# Designing a minibinder against ribosomal protein uL23

The target is uL23, a large ribosomal subunit protein from the Parcubacteria group. The site spans several strands, the helix around R23 and L27, and nearby loops.

Target sequence: MAQIAHNIKRSSQMLIKPHITERASILSEKGAYVFVASERATKRDIAHAVKELYNVTPVKVNVISVPSKRRIGRRGIRGVRPGFKKAIIFLKPGEKIDLG

Starting binder, 86 residues: DEEYEDYDDEDIRIQIVVLFLLEGIESEELAERFFRVLKRDPRLYRFFQIMLVAYLDEDDEFFEEYFGDVSREEYFRRFMRFIRSQ

Backbone model:
């Protein structure tokens, strides 16, 4: 019990949320799923989190790291946009992640 | 895998495939040209990655942060023109 709860908590910290847009929906029809991941997550962390949270094993994980940036927002407000990772998860034909 | 610039050839090719899936492009020759250009030009590869993220997120503010007030369509058109000239 405690070990399972610990594993789920760690996985949720690495794989933050699915990304649901029209373009992400197009990719999901092709077996590719888009997630926002922790800046510190590795490909292995992300693959493990997908197995733990969604009970599927990725065929491939691709990661794009976006570093933090000093930013000028829409209204010129100064600040720092925190860094993050965009994960693209590829599954076997027939496997799906229900993001709805 | 925590290094910002540590992308191998397979990473580049997969990211090109993602763009092509989103745009409905089916040219192997164009995909290989993308690969050659992006592999040899890390700065351009970085811009390509940011463009791809902005595309996936549908986030105009994020896009403007990197590319100014050029529309995504205009930027993509310019990017493609450059790639085809290589």
């Amino acid at each position: 019990m405690a070990q399972i709860a610990h594993n789920i908590k760690r996985s949720s910290q690495m794989l933050i949320k699915p990304h649901i847009t029209e373009r992400a929906s197009i990719l999901s029809e092709k077996g590719a799923y888009v997630f926002v991941a922790s800046e510190r997550a590795t490909k292995r962390d992300i693959a493990h989190a997908v197995k733990e949270l969604y009970n599927v094993t990725p065929v491939k994980v691709n990661v794009i790291s976006v570093p933090s940036k000093r930013r000028i927002g829409r209204r010129g407000i100064r600040g720092v946009r925190p860094g993050f990772k965009k994960a693209i998860i590829f599954l076997k034909p027939g496997e799906k992640i229900d993001l709805g | 895998d925590e290094e910002y610039e540590d992308y191998d050839d397979e990473d580049i090719r997969i990211q090109i495939v993602v763009l092509f899936l989103l745009e409905g492009i089916e040219s192997e020759e164009l995909a290989e040209r993308f690969f050659r250009v992006l592999k040899r030009d890390p700065r351009l590869y970085r811009f390509f990655q940011i463009m791809l993220v902005a595309y996936l997120d549908e986030d105009d503010e994020f896009f403007e942060e990197y590319f100014g007030d050029v529309s995504r369509e205009e930027y993509f058109r310019r990017f493609m023109r450059f790639i085809r000239s290589q």

All structures and binding effects here are computed, not measured. Each design edits the parent, the best design so far. Edited residues are always the binder's.

## Design 1: V18→I

V18, in helix 1, packs on target L27 and I88. Is isoleucine an improvement or a regression?

Prediction: Neither; binding is on par. I18 also reaches target F90, but binder L21 loses target K30, perhaps offsetting that. The parent stays.

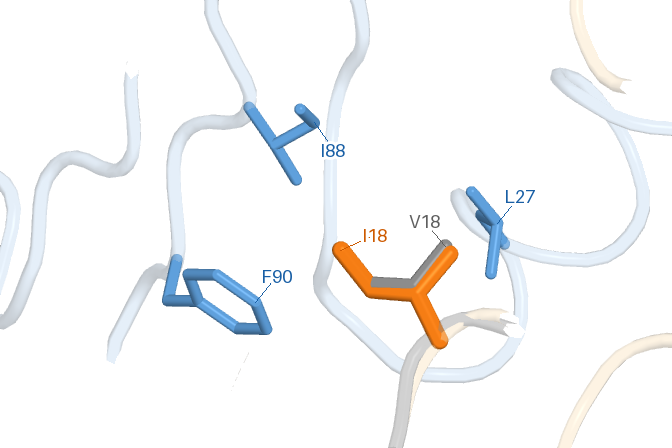
V18→I beside target L27, I88 and F90, with the old side chain gray, the new one orange and the target blue. These views use one predicted model apiece and draw its polar contacts as dashes; some don't hold up in repeat predictions, and the text doesn't count them.

## Design 2: E3→Y and Y55→F

Loop residue E3 has no steady contact. Y55, in helix 3, packs on and backbone-bonds to target R23. Are these edits worth making?

Prediction: Probably; a binding gain is expected, and this becomes the parent. Y3 and F55 only graze the target. New salt bridges, binder E5 to target K85 and binder D11 to target K60, may help, but neither edit can be credited alone.

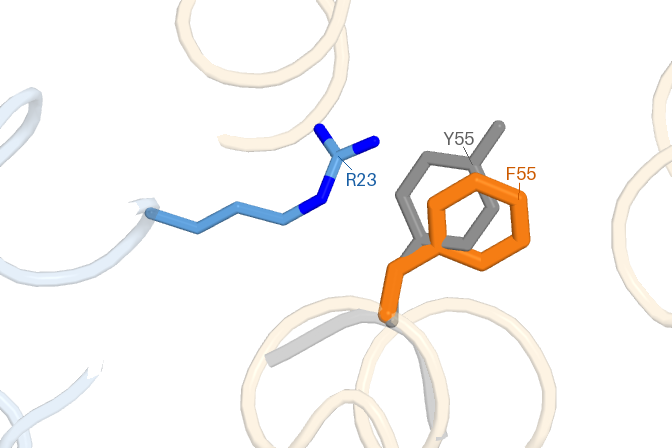
Y55→F beside target R23.

## Design 3: L52→Y and E58→V

L52, in helix 3, packs on target I64. Loop residue E58 salt-bridges target R23 and hydrogen-bonds its backbone. What is the consequence for binding?

Prediction: Greatly reduced binding, with no reliable pose. Valine cannot make those polar contacts, and tyrosine may crowd the interface. The parent stays.

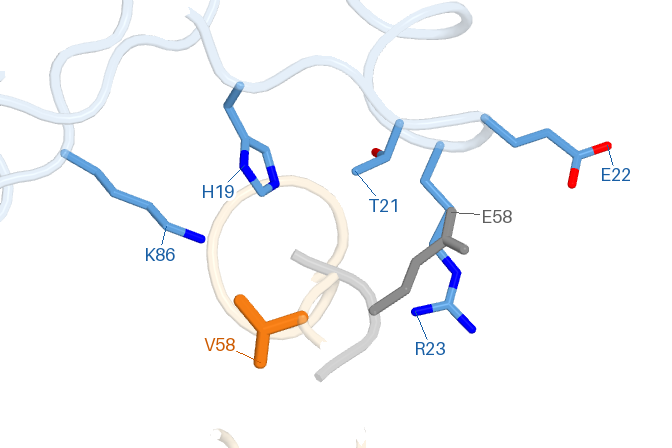
E58→V near target T21, E22 and R23.

## Design 4: Q15→N

Q15, in helix 1, hydrogen-bonds target N62 and packs on it and I64. Does asparagine outperform the parent?

Prediction: No, it falls far short. N15 keeps the hydrogen bond but loses the packing, and binder Y7 and D11 lose hydrogen bonds. The shorter side chain probably fits this strand poorly. The parent stays.

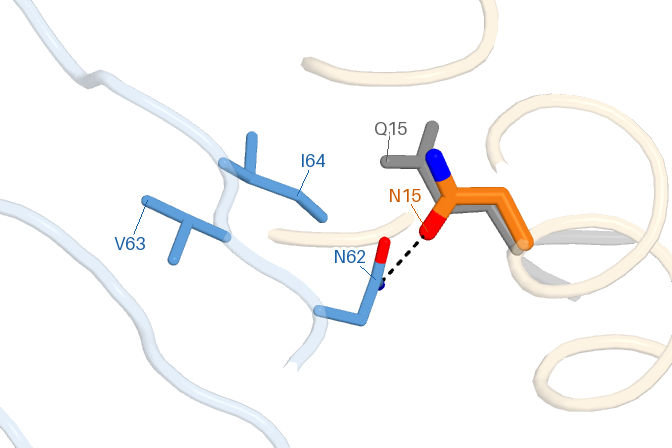
Q15→N beside target N62, V63 and I64.

## Design 5: E2→T and E65→Y

Loop residue E2 makes no lasting contact. E65, in helix 4, contacts target K69 and salt-bridges R81. Improvement or regression?

Prediction: A large regression, without a dependable pose. Removing an acid from this basic patch is a plausible cause, though not isolated. The parent stays.

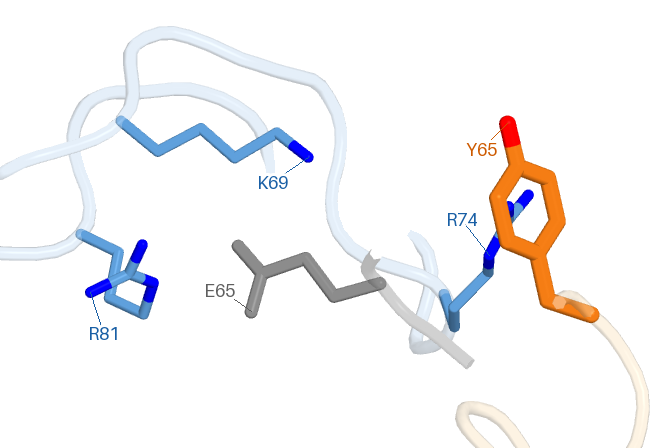
E65→Y superimposed on the parent's pose, near target K69, R74 and R81.

## Design 6: V53→P and L56→R

In helix 3, V53 packs on target I64, V66, F84 and K86, while L56 brushes H19, T21, V34 and their neighbours. Is this pair worthwhile?

Prediction: Probably not; binding is expected to fall sharply. The pose shifts, P53 has no steady contact, and R56 lies against target I64. Proline may distort the helix, and arginine may suit this basic surface poorly. The parent stays.

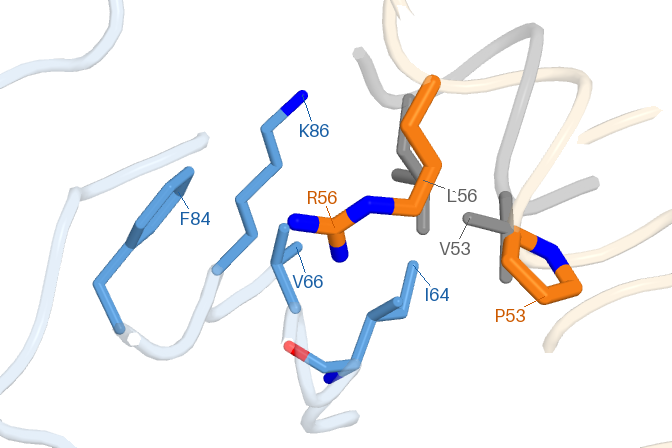
V53→P and L56→R near target I64, V66, F84 and K86, with the parent superimposed on the variant's pose.

## Design 7: I14→E and F62→V

I14, in helix 1, packs on target K60, N62 and F90. F62, in helix 4, packs on target V66 and F84. How does binding respond?

Prediction: It is essentially unaltered. E14 still touches target F90, salt-bridges K60 and hydrogen-bonds N62, while V62 keeps both contacts. Hydrogen bonds lost elsewhere may cancel any gain. The parent stays.

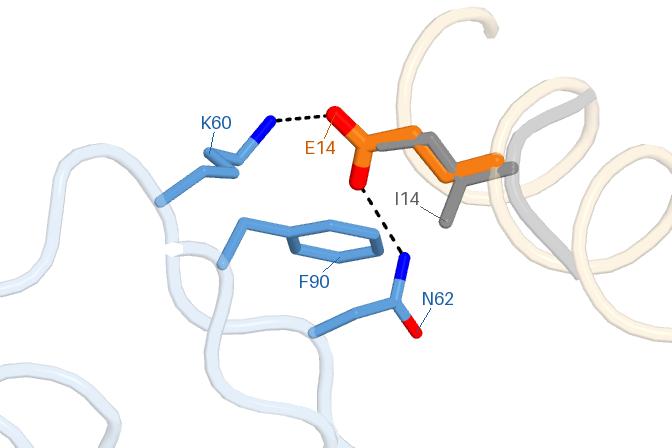
I14→E beside target K60, N62 and F90.

## Design 8: R46→M and V53→S

In helix 3, R46 hydrogen-bonds the backbone of target S65, and V53 packs beside target K86. Does this variant outperform the parent?

Prediction: Yes, and it becomes the parent. M46 packs on target P67, S53 hydrogen-bonds target K86, and binder Q49 now bonds to target S65. Shedding a positive charge and giving the lysine a polar partner could both help.

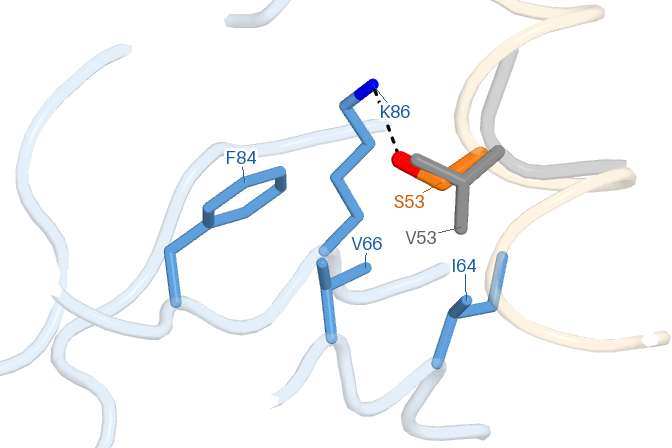
V53→S among target I64, V66, F84 and K86.

## Design 9: L21→Y

L21, in helix 1, packs on target K30. Is tyrosine a step forward or back?

Prediction: Neither; it performs on par. Y21 adds packing on target I26 and L27, yet the position seems indifferent to the extra contact. The parent stays.

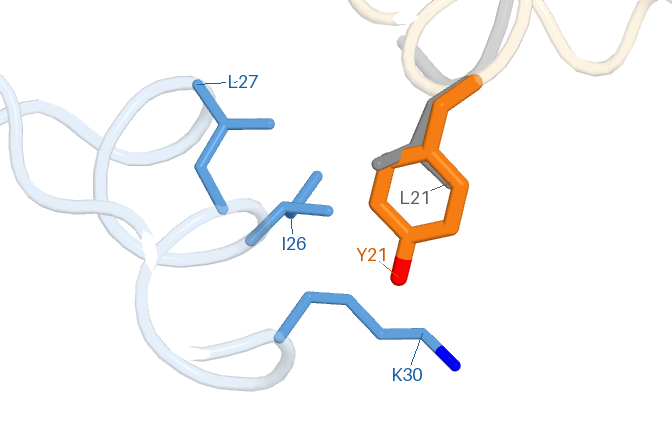
L21→Y beside target I26, L27 and K30.

## Design 10: L56→S and E65→K

L56 makes backbone hydrogen bonds to target H19 and T21, and E65 now salt-bridges target R71. Worth trying?

Prediction: Probably not; a steep fall in binding is expected, and no convincing pose emerges. Serine gives up nonpolar bulk, and lysine probably repels the target's arginines. Either could be responsible. The parent stays.

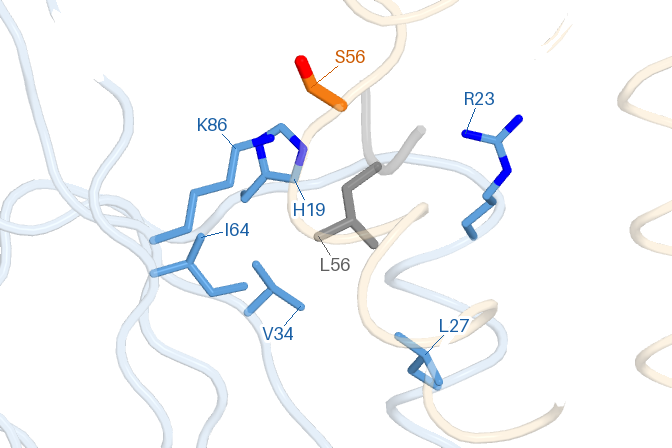
L56→S near target H19, L27, V34 and K86.

## Design 11: I14→N and I50→F

I14 packs on target K60, N62 and F90. I50, in helix 3, rests on target P67. What happens to binding?

Prediction: It is greatly reduced. N14 touches only target N62, and F50 moves to target V66. Since glutamate was tolerated at 14, polarity alone is an unlikely cause; lost packing or the bulky ring may be. The parent stays.

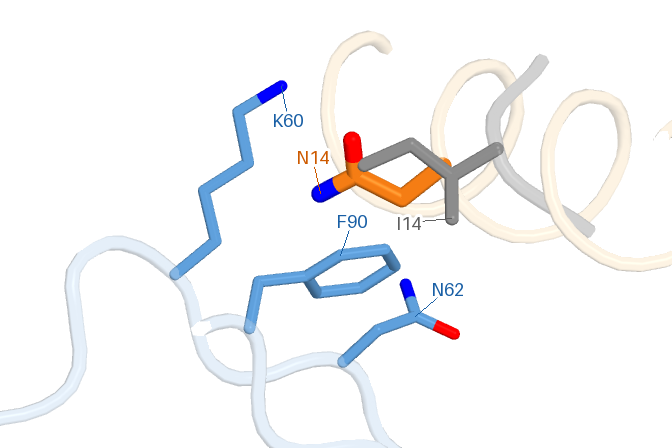
I14→N beside target K60, N62 and F90.

## Design 12: E58→D

E58 now packs on target T21 and hydrogen-bonds the backbone of target E22. Does aspartate outperform it?

Prediction: Yes, and this becomes the parent. D58 bonds to the backbones of both target E22 and R23. The shorter acid probably caps the start of that helix better, despite the like charge of E22.

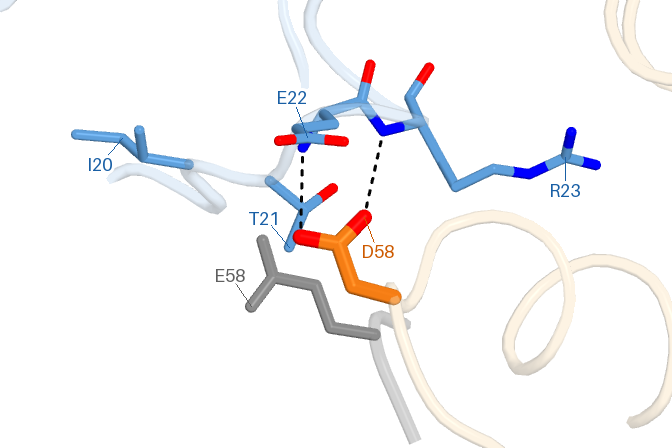
E58→D beside target T21, E22 and R23.

## Design 13: I14→T and L21→Q

I14 lies against target K60, N62 and F90, and L21 against target I26 and K30. Improvement or regression?

Prediction: Neither; binding is comparable. T14 hydrogen-bonds target K60 and keeps its other packing, while Q21 retains only target K30. Both positions appear to accept some polar side chains. The parent stays.

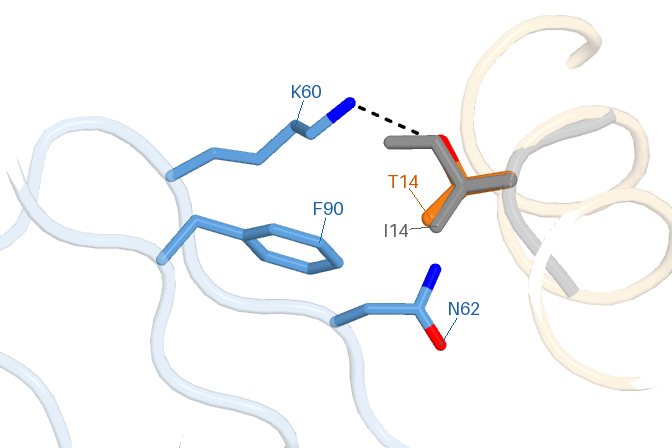
I14→T beside target K60, N62 and F90.

## Design 14: F55→L and Y66→W

F55 makes a backbone hydrogen bond to target R23. Y66, in helix 4, packs on target V66 and K69 and hydrogen-bonds P67 and K69. Are the edits worth it?

Prediction: Not for binding; no change is expected. L55 keeps the backbone bond. W66 loses its hydrogen bonds but packs on target P67 and K69, which may compensate. The parent stays.

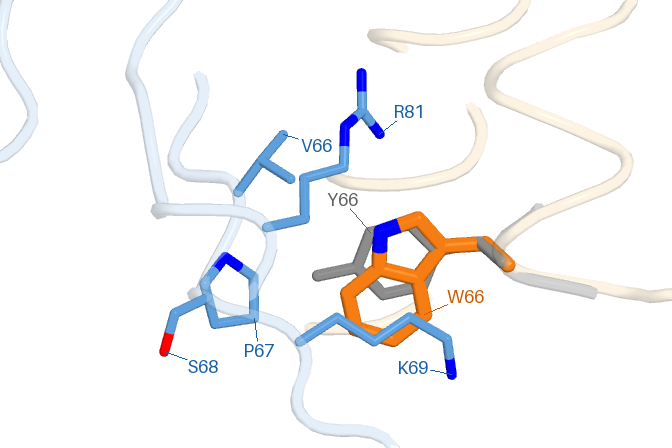
Y66→W near target V66, P67 and K69.

## Design 15: D41→N and F62→E

Loop residue D41 has no stable contact, while F62 packs on target V66, R81 and F84. What is the effect on binding?

Prediction: Essentially none. N41 also lacks a partner. E62 keeps target F84 and salt-bridges K86, apparently trading packing for charge pairing. The parent stays.

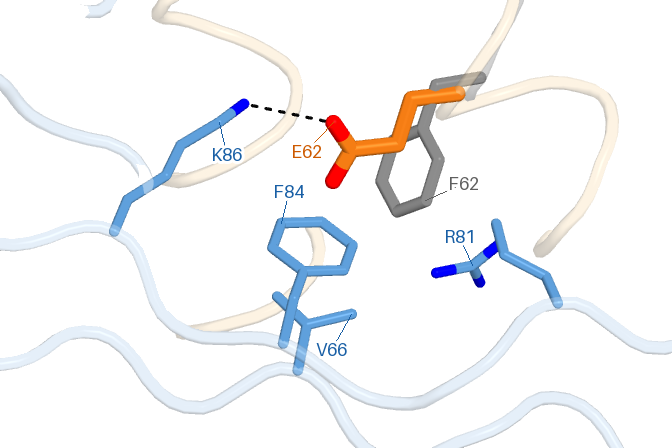
F62→E among target V66, R81, F84 and K86.

## Design 16: L52→M

L52 packs on target I64. Does methionine outperform it?

Prediction: No, it underperforms. M52 keeps that contact, but binder Y7 loses hydrogen bonds to target V63 and S65. Leucine's shape may seat the binder better, though the contacts leave the cause unclear. The parent stays.

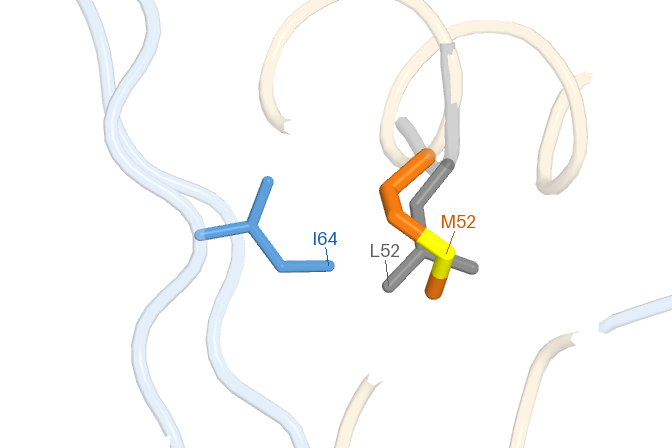
L52→M beside target I64.

## Design 17: L56→Y and Y66→L

L56 packs on target V34 and backbone-bonds to H19 and T21. Y66 contacts target V66, P67 and K69. Is this an advance or a setback?

Prediction: A large setback, with no trustworthy pose. Tyrosine may not fit at 56, or position 66 may need a ring. The parent stays.

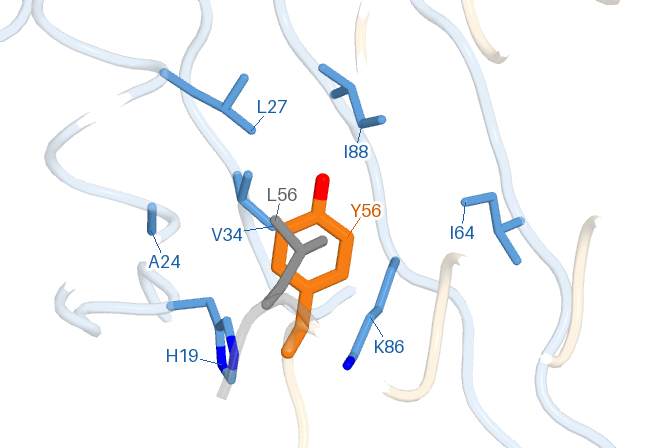
L56→Y near target H19, L27, V34 and I88.

## Design 18: E5→F and Q15→W

Loop residue E5 packs on target V63 and salt-bridges K85. Q15 hydrogen-bonds target N62 and the V63 backbone. Worth making?

Prediction: Probably not; binding is expected to drop steeply. F5 has no steady contact. W15 packs on target N62, V63, I64 and I88, but that probably cannot replace the lost polar contacts. The parent stays.

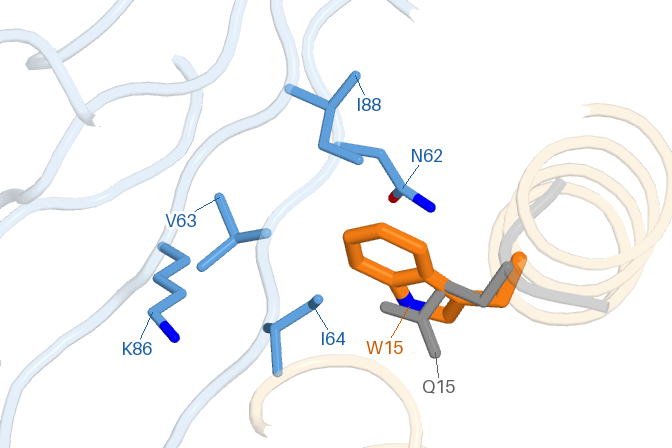
Q15→W among target N62, V63, I64 and I88.

## The final design

Design 12 is the best overall, carrying E3→Y, R46→M, V53→S, Y55→F and E58→D. It is predicted to bind far better than the start, with a confidently modelled interface.

Final sequence: DEYYEDYDDEDIRIQIVVLFLLEGIESEELAERFFRVLKRDPRLYMFFQIMLSAFLDDDDEFFEEYFGDVSREEYFRRFMRFIRSQ

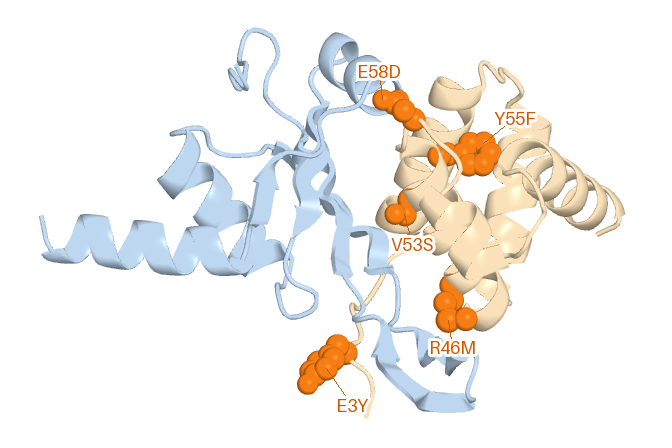
The final complex, with the target pale blue, the binder pale orange and the changed side chains as orange spheres.

## What this target wants

The predictions favor acids facing the target's lysines and arginines: binder E5 at K85, E10 and D11 at K60, D57 at K86 and E65 at R81. They also favor precise polar fits, with binder Q15 along target N62 and V63, and D58 against the backbone of target E22 and R23. Serine at 53 with methionine at 46 is favored as a pair.

Nonpolar packing comes from binder V18 on target L27 and I88, L52 on target I64, and L56 on target V34. Binder positions 14, 21, 55 and 62 accept some variety, although the tolerated residues at 14 all keep touching target F90. Either tyrosine or tryptophan serves at 66.

The predictions argue against replacing Q15 or L52, and against proline at 53, replacing L56 or removing the acids at 58 and 65, although these last edits were tried only in pairs. Extra contacts alone do not guarantee better predicted binding.